Designing a minibinder against a bacterial PemK/MazF family toxin

The target is a type II toxin-antitoxin system PemK/MazF family toxin from bacteria.

Target sequence: MPAKPRRGEVVLVPFPFADLTATKVRPALILSSALYHRTEPDLIVAAITSHVNAHQGPTDYLLQEWQQAGLVAPSLVKVSLATLEPGLVRHRLGHLAARDLREVERKLKLALEL

Starting binder sequence: HNYPPAKVRRVRRLSREANEATAAGDEDRLHAAFRGLVAVLPNDPPAVVRRAARAYRDRGTDSEGFRLLYVADVQFVD

The two are predicted to dock like this:
Amino acid sequence: MPAKPRRGEVVLVPFPFADLTATKVRPALILSSALYHRTEPDLIVAAITSHVNAHQGPTDYLLQEWQQAGLVAPSLVKVSLATLEPGLVRHRLGHLAARDLREVERKLKLALEL
Amino acid sequence: HNYPPAKVRRVRRLSREANEATAAGDEDRLHAAFRGLVAVLPNDPPAVVRRAARAYRDRGTDSEGFRLLYVADVQFVD
């Protein structure tokens, strides 16, 4: 039985964020904690996009080590969050470098005023 | 990089087919889309695409097929 993806992992999922009627696979970052995974059935994820030249808002984060994460182009994490049934994960690409994950956490705190 | 428009359109159609097959739970249709994606690759594709295609041909899993779809989308459709 494959283990659930953990916080910091990068996965491919079958839907655009904010639209549950997915039309293609896209990378997403697992944000949910081990505690959340023990107590809830879902994953919490953030969107990842390779459209890095589009308007970058103050809560977006350009990954420094995108290759280490298993991504195939320079990529941006957006604080565009969704819950996701674990069975919808199509592929596990890799894991963010610790420094990249810390910066995403900072952007998330900024976006949520925490 | 720019690829011929006809090739980009093929990749987009196969991506839509794969997503529709997944939504329908249709494994045969899904893998037909993945095989179609392998078939439309250029003769000398970028190394990352070639490796993803080889992994899918070797293993034939949903997982490797979806990785190929992701890689092709980024490299050809972008």
């Amino acid at each position: 039985m494959p283990a659930k993806p953990r916080r910091g992992e990068v996965v491919l999922v079958p839907f655009p964020f904010a639209d549950l009627t997915a039309t293609k696979v896209r990378p997403a970052l697992i944000l949910s904690s081990a505690l959340y995974h023990r107590t809830e059935p879902d994953l919490i994820v953030a969107a990842i996009t390779s459209h890095v030249n589009a308007h970058q808002g103050p809560t977006d984060y350009l990954l420094q080590e995108w290759q280490q994460a298993g991504l195939v182009a320079p990529s941006l994490v957006k604080v565009s969050l969704a819950t996701l049934e674990p069975g919808l994960v199509r592929h596990r690409l890799g894991h963010l470098a610790a420094r990249d994950l810390r910066e995403v956490e900072r952007k998330l705190k900024l976006a949520l005023e925490l | 990089h720019n690829y011929p428009p006809a090739k980009v359109r093929r990749v987009r159609r196969l991506s839509r087919e794969a997503n529709e097959a997944t939504a329908a739970g249709d494994e045969d249709r899904l893998h037909a889309a993945f095989r179609g994606l392998v078939a439309v690759l250029p003769n000398d594709p970028p190394a990352v695409v070639r490796r993803a295609a080889r992994a899918y041909r070797d293993r034939g899993t949903d997982s490797e097929g979806f990785r190929l779809l992701y890689v092709a989308d980024v490299q050809f459709v972008d």

All structures here are predicted, and every verdict on binding is computed from their interfaces, not measured.

What happens with leucine in place of the binder's Val74? In the starting design, this valine on helix 4 rests against the target's Val72. The swap is predicted to be deleterious. Leucine only grazes the target's Ser50, Val72 and Ala73, and the binder's Tyr70 loses its hydrogen bond to the Val72 backbone. The longer side chain probably fits less well, despite some new packing by its neighbours.

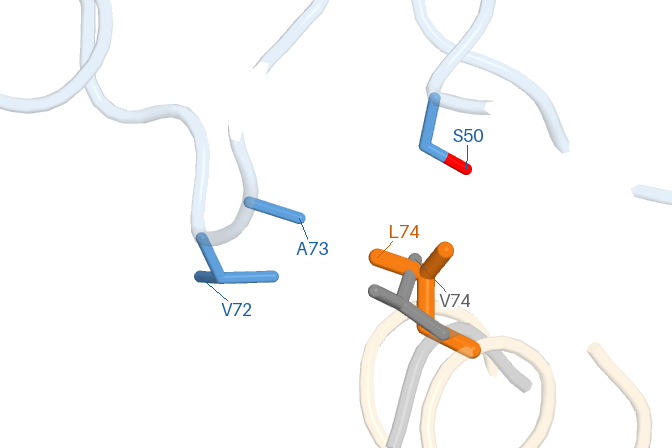
Leucine in place of Val74, near the target's Ser50, Val72 and Ala73, with the old side chain gray, the new one orange and target residues blue. Here and below, any dashes link polar atoms that lie close in one sampled model; the description keeps to bonds found in a majority of the models.

How does the binder fare with arginine in place of Glu27? This helix 2 glutamate has no lasting contact with the target. The change is predicted to be beneficial. Arginine makes no lasting contact either, and although the binder's Asp73 now packs against the target's Lys24, the contacts do not really explain the gain. This variant becomes the parent, the design on which further swaps are made.

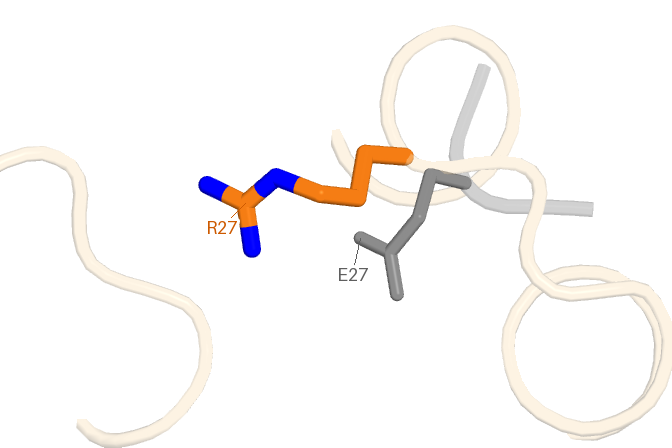
Arginine in place of Glu27, with no target residue close enough to be drawn.

What about alanine in place of the binder's Tyr70? From helix 4, the tyrosine lies against the target's Leu12, Pro27, Val72 and Leu93 and hydrogen bonds to the Val72 backbone. Alanine is predicted to be strongly deleterious. The binder can no longer be placed reliably on the target, probably because a methyl group neither covers this hydrophobic patch nor supplies the bond.

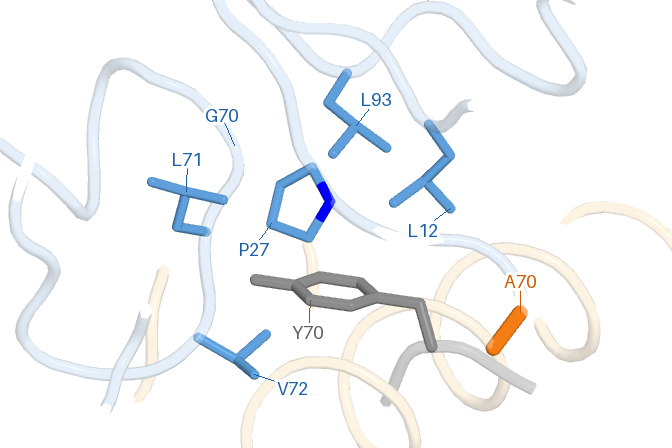
Alanine in place of Tyr70, with the target's Leu12, Pro27, Val72 and Leu93.

What does leucine do in place of Tyr70? It replaces the same ring and hydrogen bond, and it too is predicted to be strongly deleterious. No dependable binding mode emerges, which suggests that hydrophobic character alone is insufficient here.

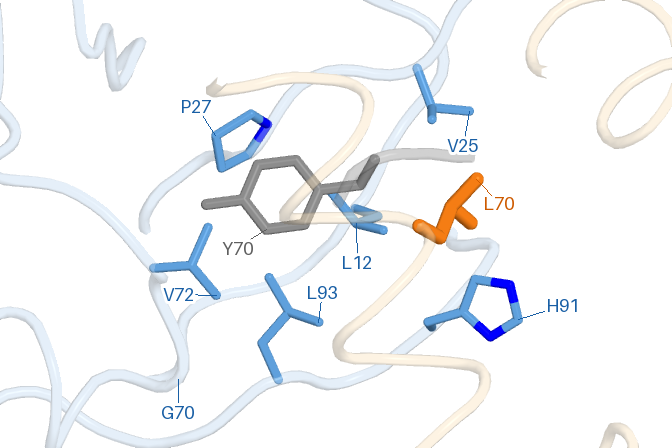
Leucine in place of Tyr70, near the target's Leu12, Pro27, Val72 and Leu93.

And phenylalanine in place of Tyr70? Tyrosine brings both a ring and a hydroxyl to the patch around the target's Val72. The prediction is again strongly deleterious. Phenylalanine retains the packing against the target's Leu12, Pro27, Val72 and Leu93 but cannot form the backbone hydrogen bond. Since the two side chains differ only by the hydroxyl, that bond is the likely reason.

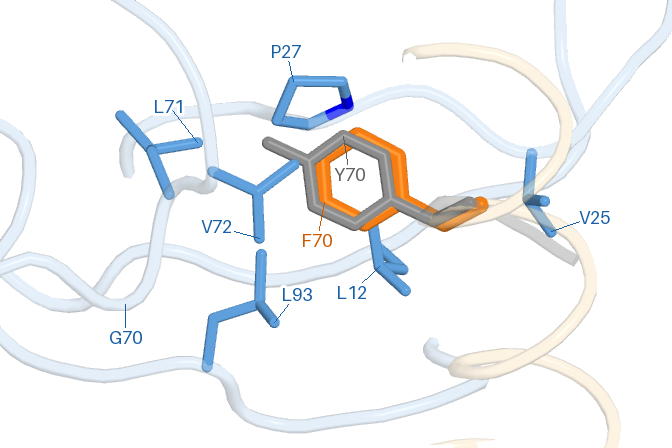
Phenylalanine in place of Tyr70, beside the target's Leu12, Pro27, Val72 and Leu93.

What follows from glutamine in place of the binder's Arg67? This helix 4 arginine leans on the target's His91 and Leu93. The variant is predicted to be deleterious. The binder shifts, and glutamine meets the target's Leu12, Val72 and Leu93 while hydrogen bonding to the backbone of Gly70 and Val72. Other new packing appears, but the binder's Ser63 loses its bonds to the target's His91, and the binder's Val48 leaves the target's Val72. The new arrangement apparently gives up more than it gains.

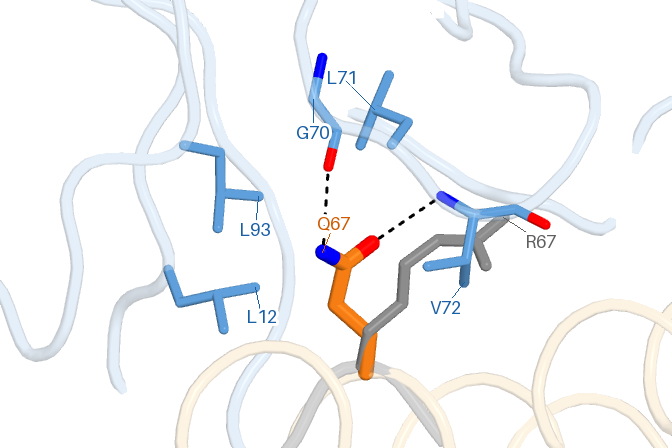
Glutamine in place of Arg67, with the old binder laid onto the new pose near the target's Leu12, Gly70, Val72 and Leu93.

How does glutamate behave in place of the binder's Phe66? The ring, also on helix 4, packs against the target's Val25 and Arg90. This swap is predicted to be strongly deleterious. Glutamate forms a salt bridge with Arg90 but loses touch with Val25, so a charge pair seems a poor substitute for a broad nonpolar surface here.

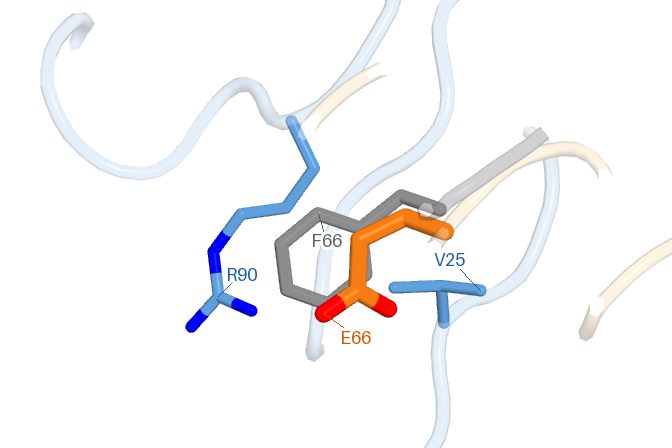
Glutamate in place of Phe66, with the target's Val25 and Arg90.

What is the effect of tyrosine in place of the binder's Asn19? In the parent, this helix 1 asparagine hydrogen bonds to the backbone of the target's Thr23. A deleterious effect is predicted. Tyrosine lies along the target's Thr23, Lys24 and Val25 without that bond. A compact amide may suit this stretch of backbone better than a bulky ring does.

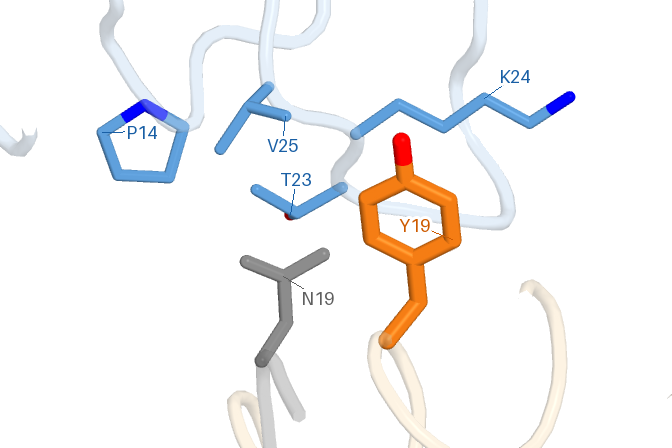
Tyrosine in place of Asn19, along the target's Thr23, Lys24 and Val25.

What if the binder has both leucine in place of Phe66 and proline in place of Asp73? The phenylalanine touches the target's Val25 and Arg90, while the helix 4 aspartate forms a salt bridge with the target's Lys24. Together the swaps are predicted to be strongly deleterious, and the binder has no reliable position on the target. Proline removes the charge and tends to disrupt helices, but this variant alone cannot apportion the blame.

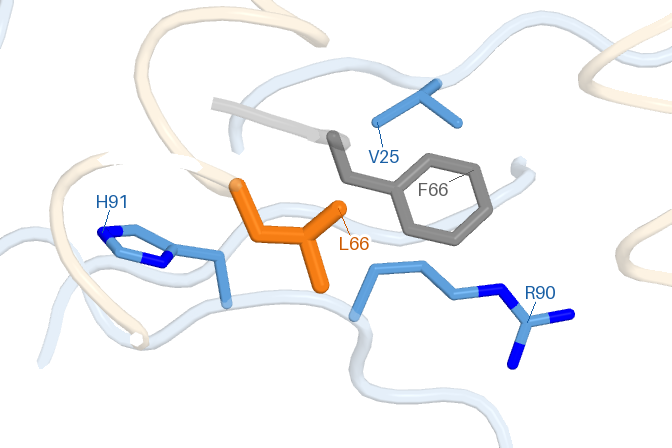
Leucine in place of Phe66, with the variant laid onto the parent's pose near the target's Val25, Arg90 and His91.

What does leucine in place of Phe66 do by itself? The ring's partners are still the target's Val25 and Arg90. The single swap is predicted to be deleterious, though less so than the pair. Leucine keeps both contacts, perhaps covering them less fully. The binder's Asn19 moves its hydrogen bond from the target's Thr23 to Val25, and the binder's Ser63 loses its backbone bond to the target's His91. Because the complex still forms in the model, proline probably contributed to the previous collapse.

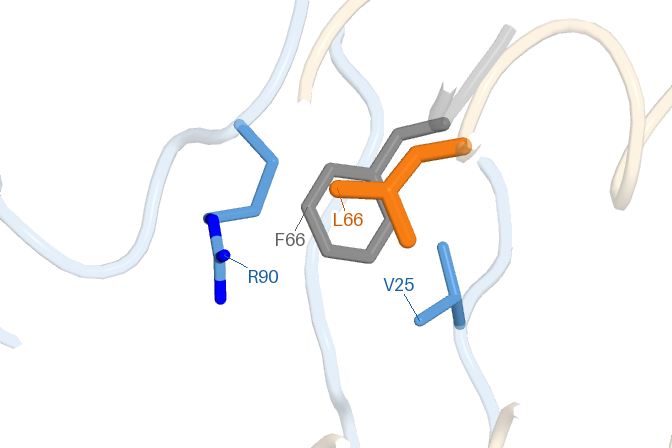
Leucine in place of Phe66, against the target's Val25 and Arg90.

How about tryptophan in place of the binder's Asp73? The aspartate packs against the target's Lys24 and pairs with its charge. Tryptophan is predicted to be strongly deleterious. It leaves no trustworthy complex, plausibly because a large neutral ring cannot form the salt bridge and may crowd the site.

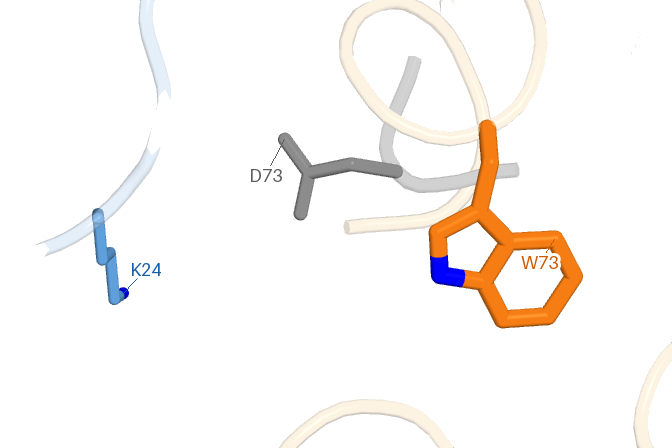
Tryptophan in place of Asp73, near the target's Lys24.

What comes of isoleucine in place of Tyr70 together with glutamate in place of Asp73? These binder residues hold the target's patch around Val72 and its Lys24, respectively. The combination is predicted to be strongly deleterious, with no dependable placement of the binder. Given the earlier swaps at position 70, losing tyrosine could be enough, so this says little about glutamate.

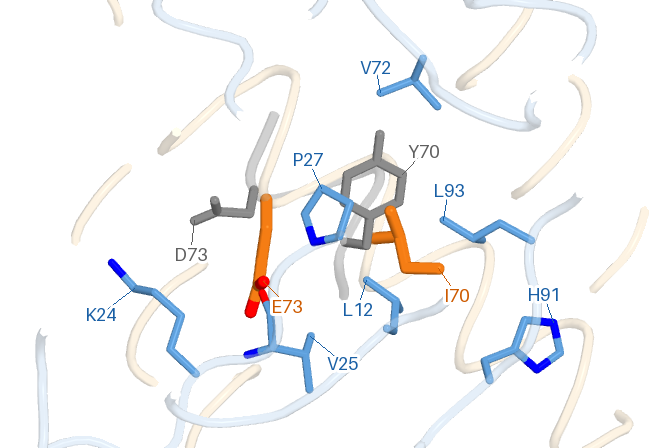
Isoleucine in place of Tyr70 and glutamate in place of Asp73, near the target's Leu12, Lys24, Pro27, Val72 and Leu93.

What happens with aspartate in place of Ser63 and phenylalanine in place of Gln75? On the binder's helix 4, the serine hydrogen bonds to the target's His91 through both side chain and backbone, and the glutamine just brushes the target's Val72. This pair is predicted to be beneficial. Aspartate hydrogen bonds to His91 and packs against it, while phenylalanine settles onto Val72. The binder's Tyr70 also reaches the target's Leu71, and the binder's Asn19 packs on the target's Lys24 and switches its bond from Thr23 to the Val25 backbone. Closer packing may explain the gain, but neither swap can be credited separately. Both pass into the new parent.

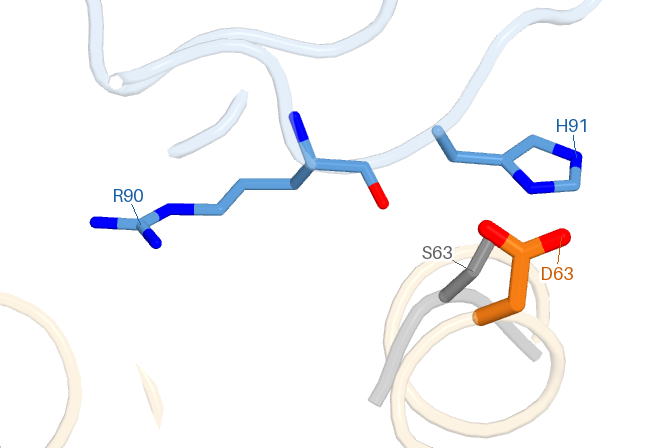
Aspartate in place of Ser63, beside the target's Arg90 and His91.

What does aspartate bring in place of the binder's Thr22? This helix 1 threonine only skims the target's Val25 and Arg90. The swap is predicted to be beneficial and is carried forward. Aspartate packs against Arg90 and forms a salt bridge with it. Unlike glutamate at position 66, it supplies this charge pair while leaving the binder's Phe66 in place, which probably explains the difference.

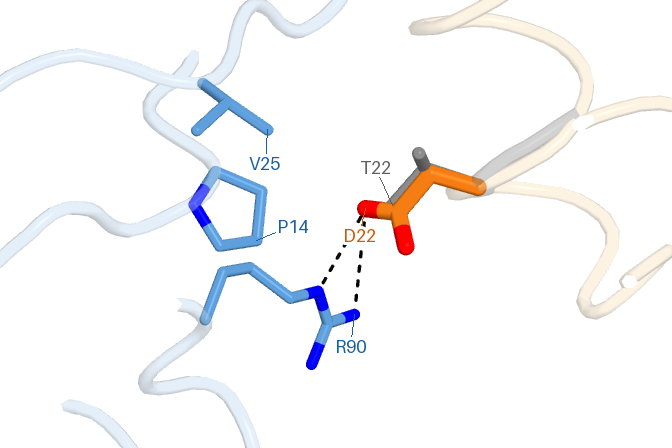
Aspartate in place of Thr22, near the target's Pro14, Val25 and Arg90.

How does this parent respond to threonine in place of Tyr70? The tyrosine now spans the target's Leu12, Pro27, Leu71, Val72 and Leu93, still bonded to the Val72 backbone. Threonine is predicted to be strongly deleterious, and the binder's position becomes uncertain. It has a hydroxyl, but is presumably too short to deliver it or to cover the patch.

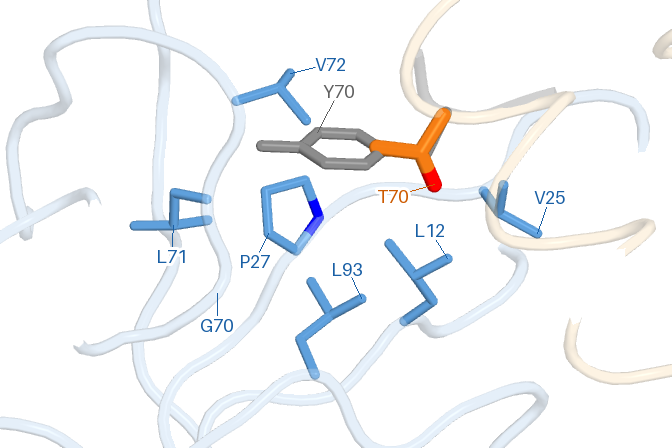
Threonine in place of Tyr70, with the target's Leu12, Pro27, Leu71, Val72 and Leu93.

What about methionine in place of Tyr70? The same packing and backbone bond are involved, and the predicted effect is strongly deleterious. Methionine reaches the target's Leu12, Val72 and Leu93 but misses Pro27 and Leu71 and makes no hydrogen bond. Its flexible chain seems to replace only part of the ring.

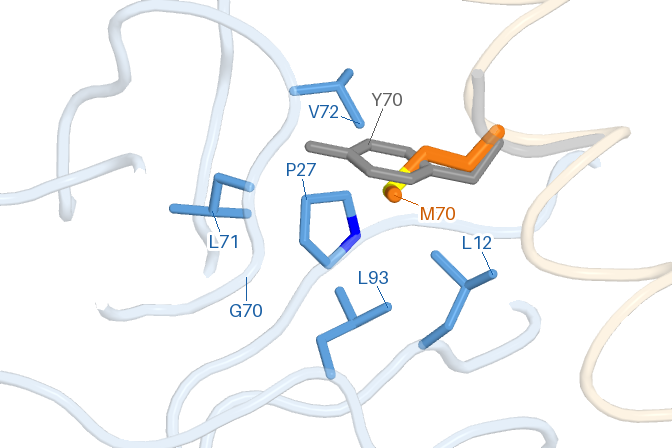
Methionine in place of Tyr70, near the target's Leu12, Pro27, Leu71, Val72 and Leu93.

How does phenylalanine in place of Tyr70 fare in the current parent? Here the tyrosine's contacts include the target's Leu71, which they did not when this swap was first tried. It is predicted to be deleterious, though less severely than before. The ring keeps all its packing partners and loses the hydrogen bond. The added contacts in this parent may cushion that loss.

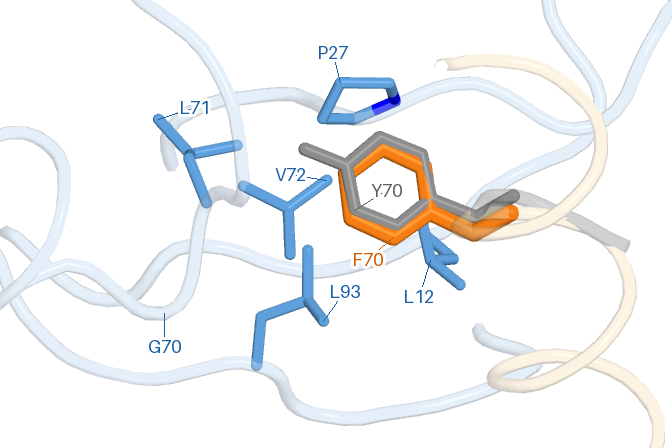
Phenylalanine in place of Tyr70, among the target's Leu12, Pro27, Leu71, Val72 and Leu93.

What results from glutamate in place of the binder's Asn19? The asparagine packs against the target's Lys24 and hydrogen bonds to the backbone of Val25. This variant is predicted to be deleterious. Glutamate keeps both interactions, and it and the binder's Leu69 gain packing against the target's Val25, so the contacts do not explain the decline. Added length or charge may be unwelcome here.

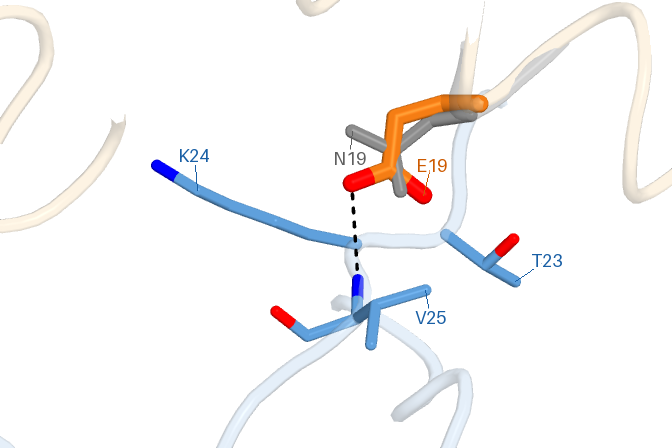
Glutamate in place of Asn19, beside the target's Thr23, Lys24 and Val25.

The best design overall carries aspartate in place of Thr22, arginine in place of Glu27, aspartate in place of Ser63 and phenylalanine in place of Gln75. Its interface is modelled with confidence, and it is predicted to bind far better than the starting design.

Final binder sequence: HNYPPAKVRRVRRLSREANEADAAGDRDRLHAAFRGLVAVLPNDPPAVVRRAARAYRDRGTDDEGFRLLYVADVFFVD

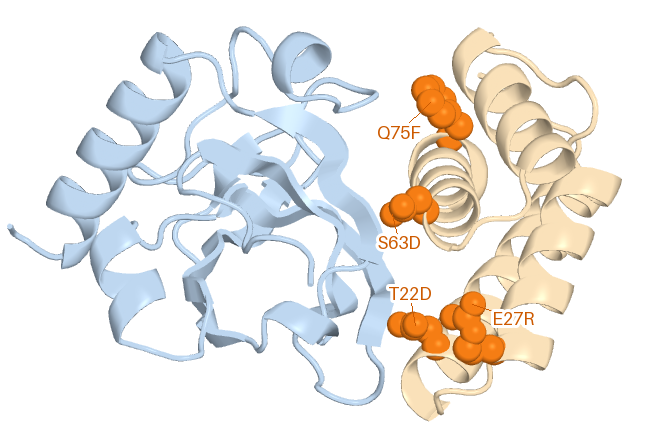
The final complex, with the target pale blue, the binder pale orange and the side chains that differ from the start as orange spheres.

What, then, does this target want from a binder? The predictions favor tyrosine at binder position 70 above all, with its ring on the target's Leu12, Pro27, Leu71, Val72 and Leu93 and its hydroxyl bonded to the Val72 backbone. They favor phenylalanine at 66 against the target's Val25 and Arg90, arginine at 67 against His91, and compact valine at 74 against Val72. The binder's Val48, Val71 and Phe75 also surround the target's Val72.

Around this nonpolar core, the predictions favor short polar side chains: asparagine at binder position 19 for the target's backbone, aspartate at 22 for Arg90 and aspartate at 73 for Lys24, which the binder's Asp78 also pairs with. Aspartate at 63, facing the target's His91, is supported only in combination with Phe75, and arginine at 27 helps without an evident contact. The swaps to avoid, by these predictions, are those that remove the hydroxyl or ring at 70, shrink or charge the ring at 66, shorten 67 to glutamine, enlarge 19 or 74, or trade the charge at 73 for bulk or, probably, proline.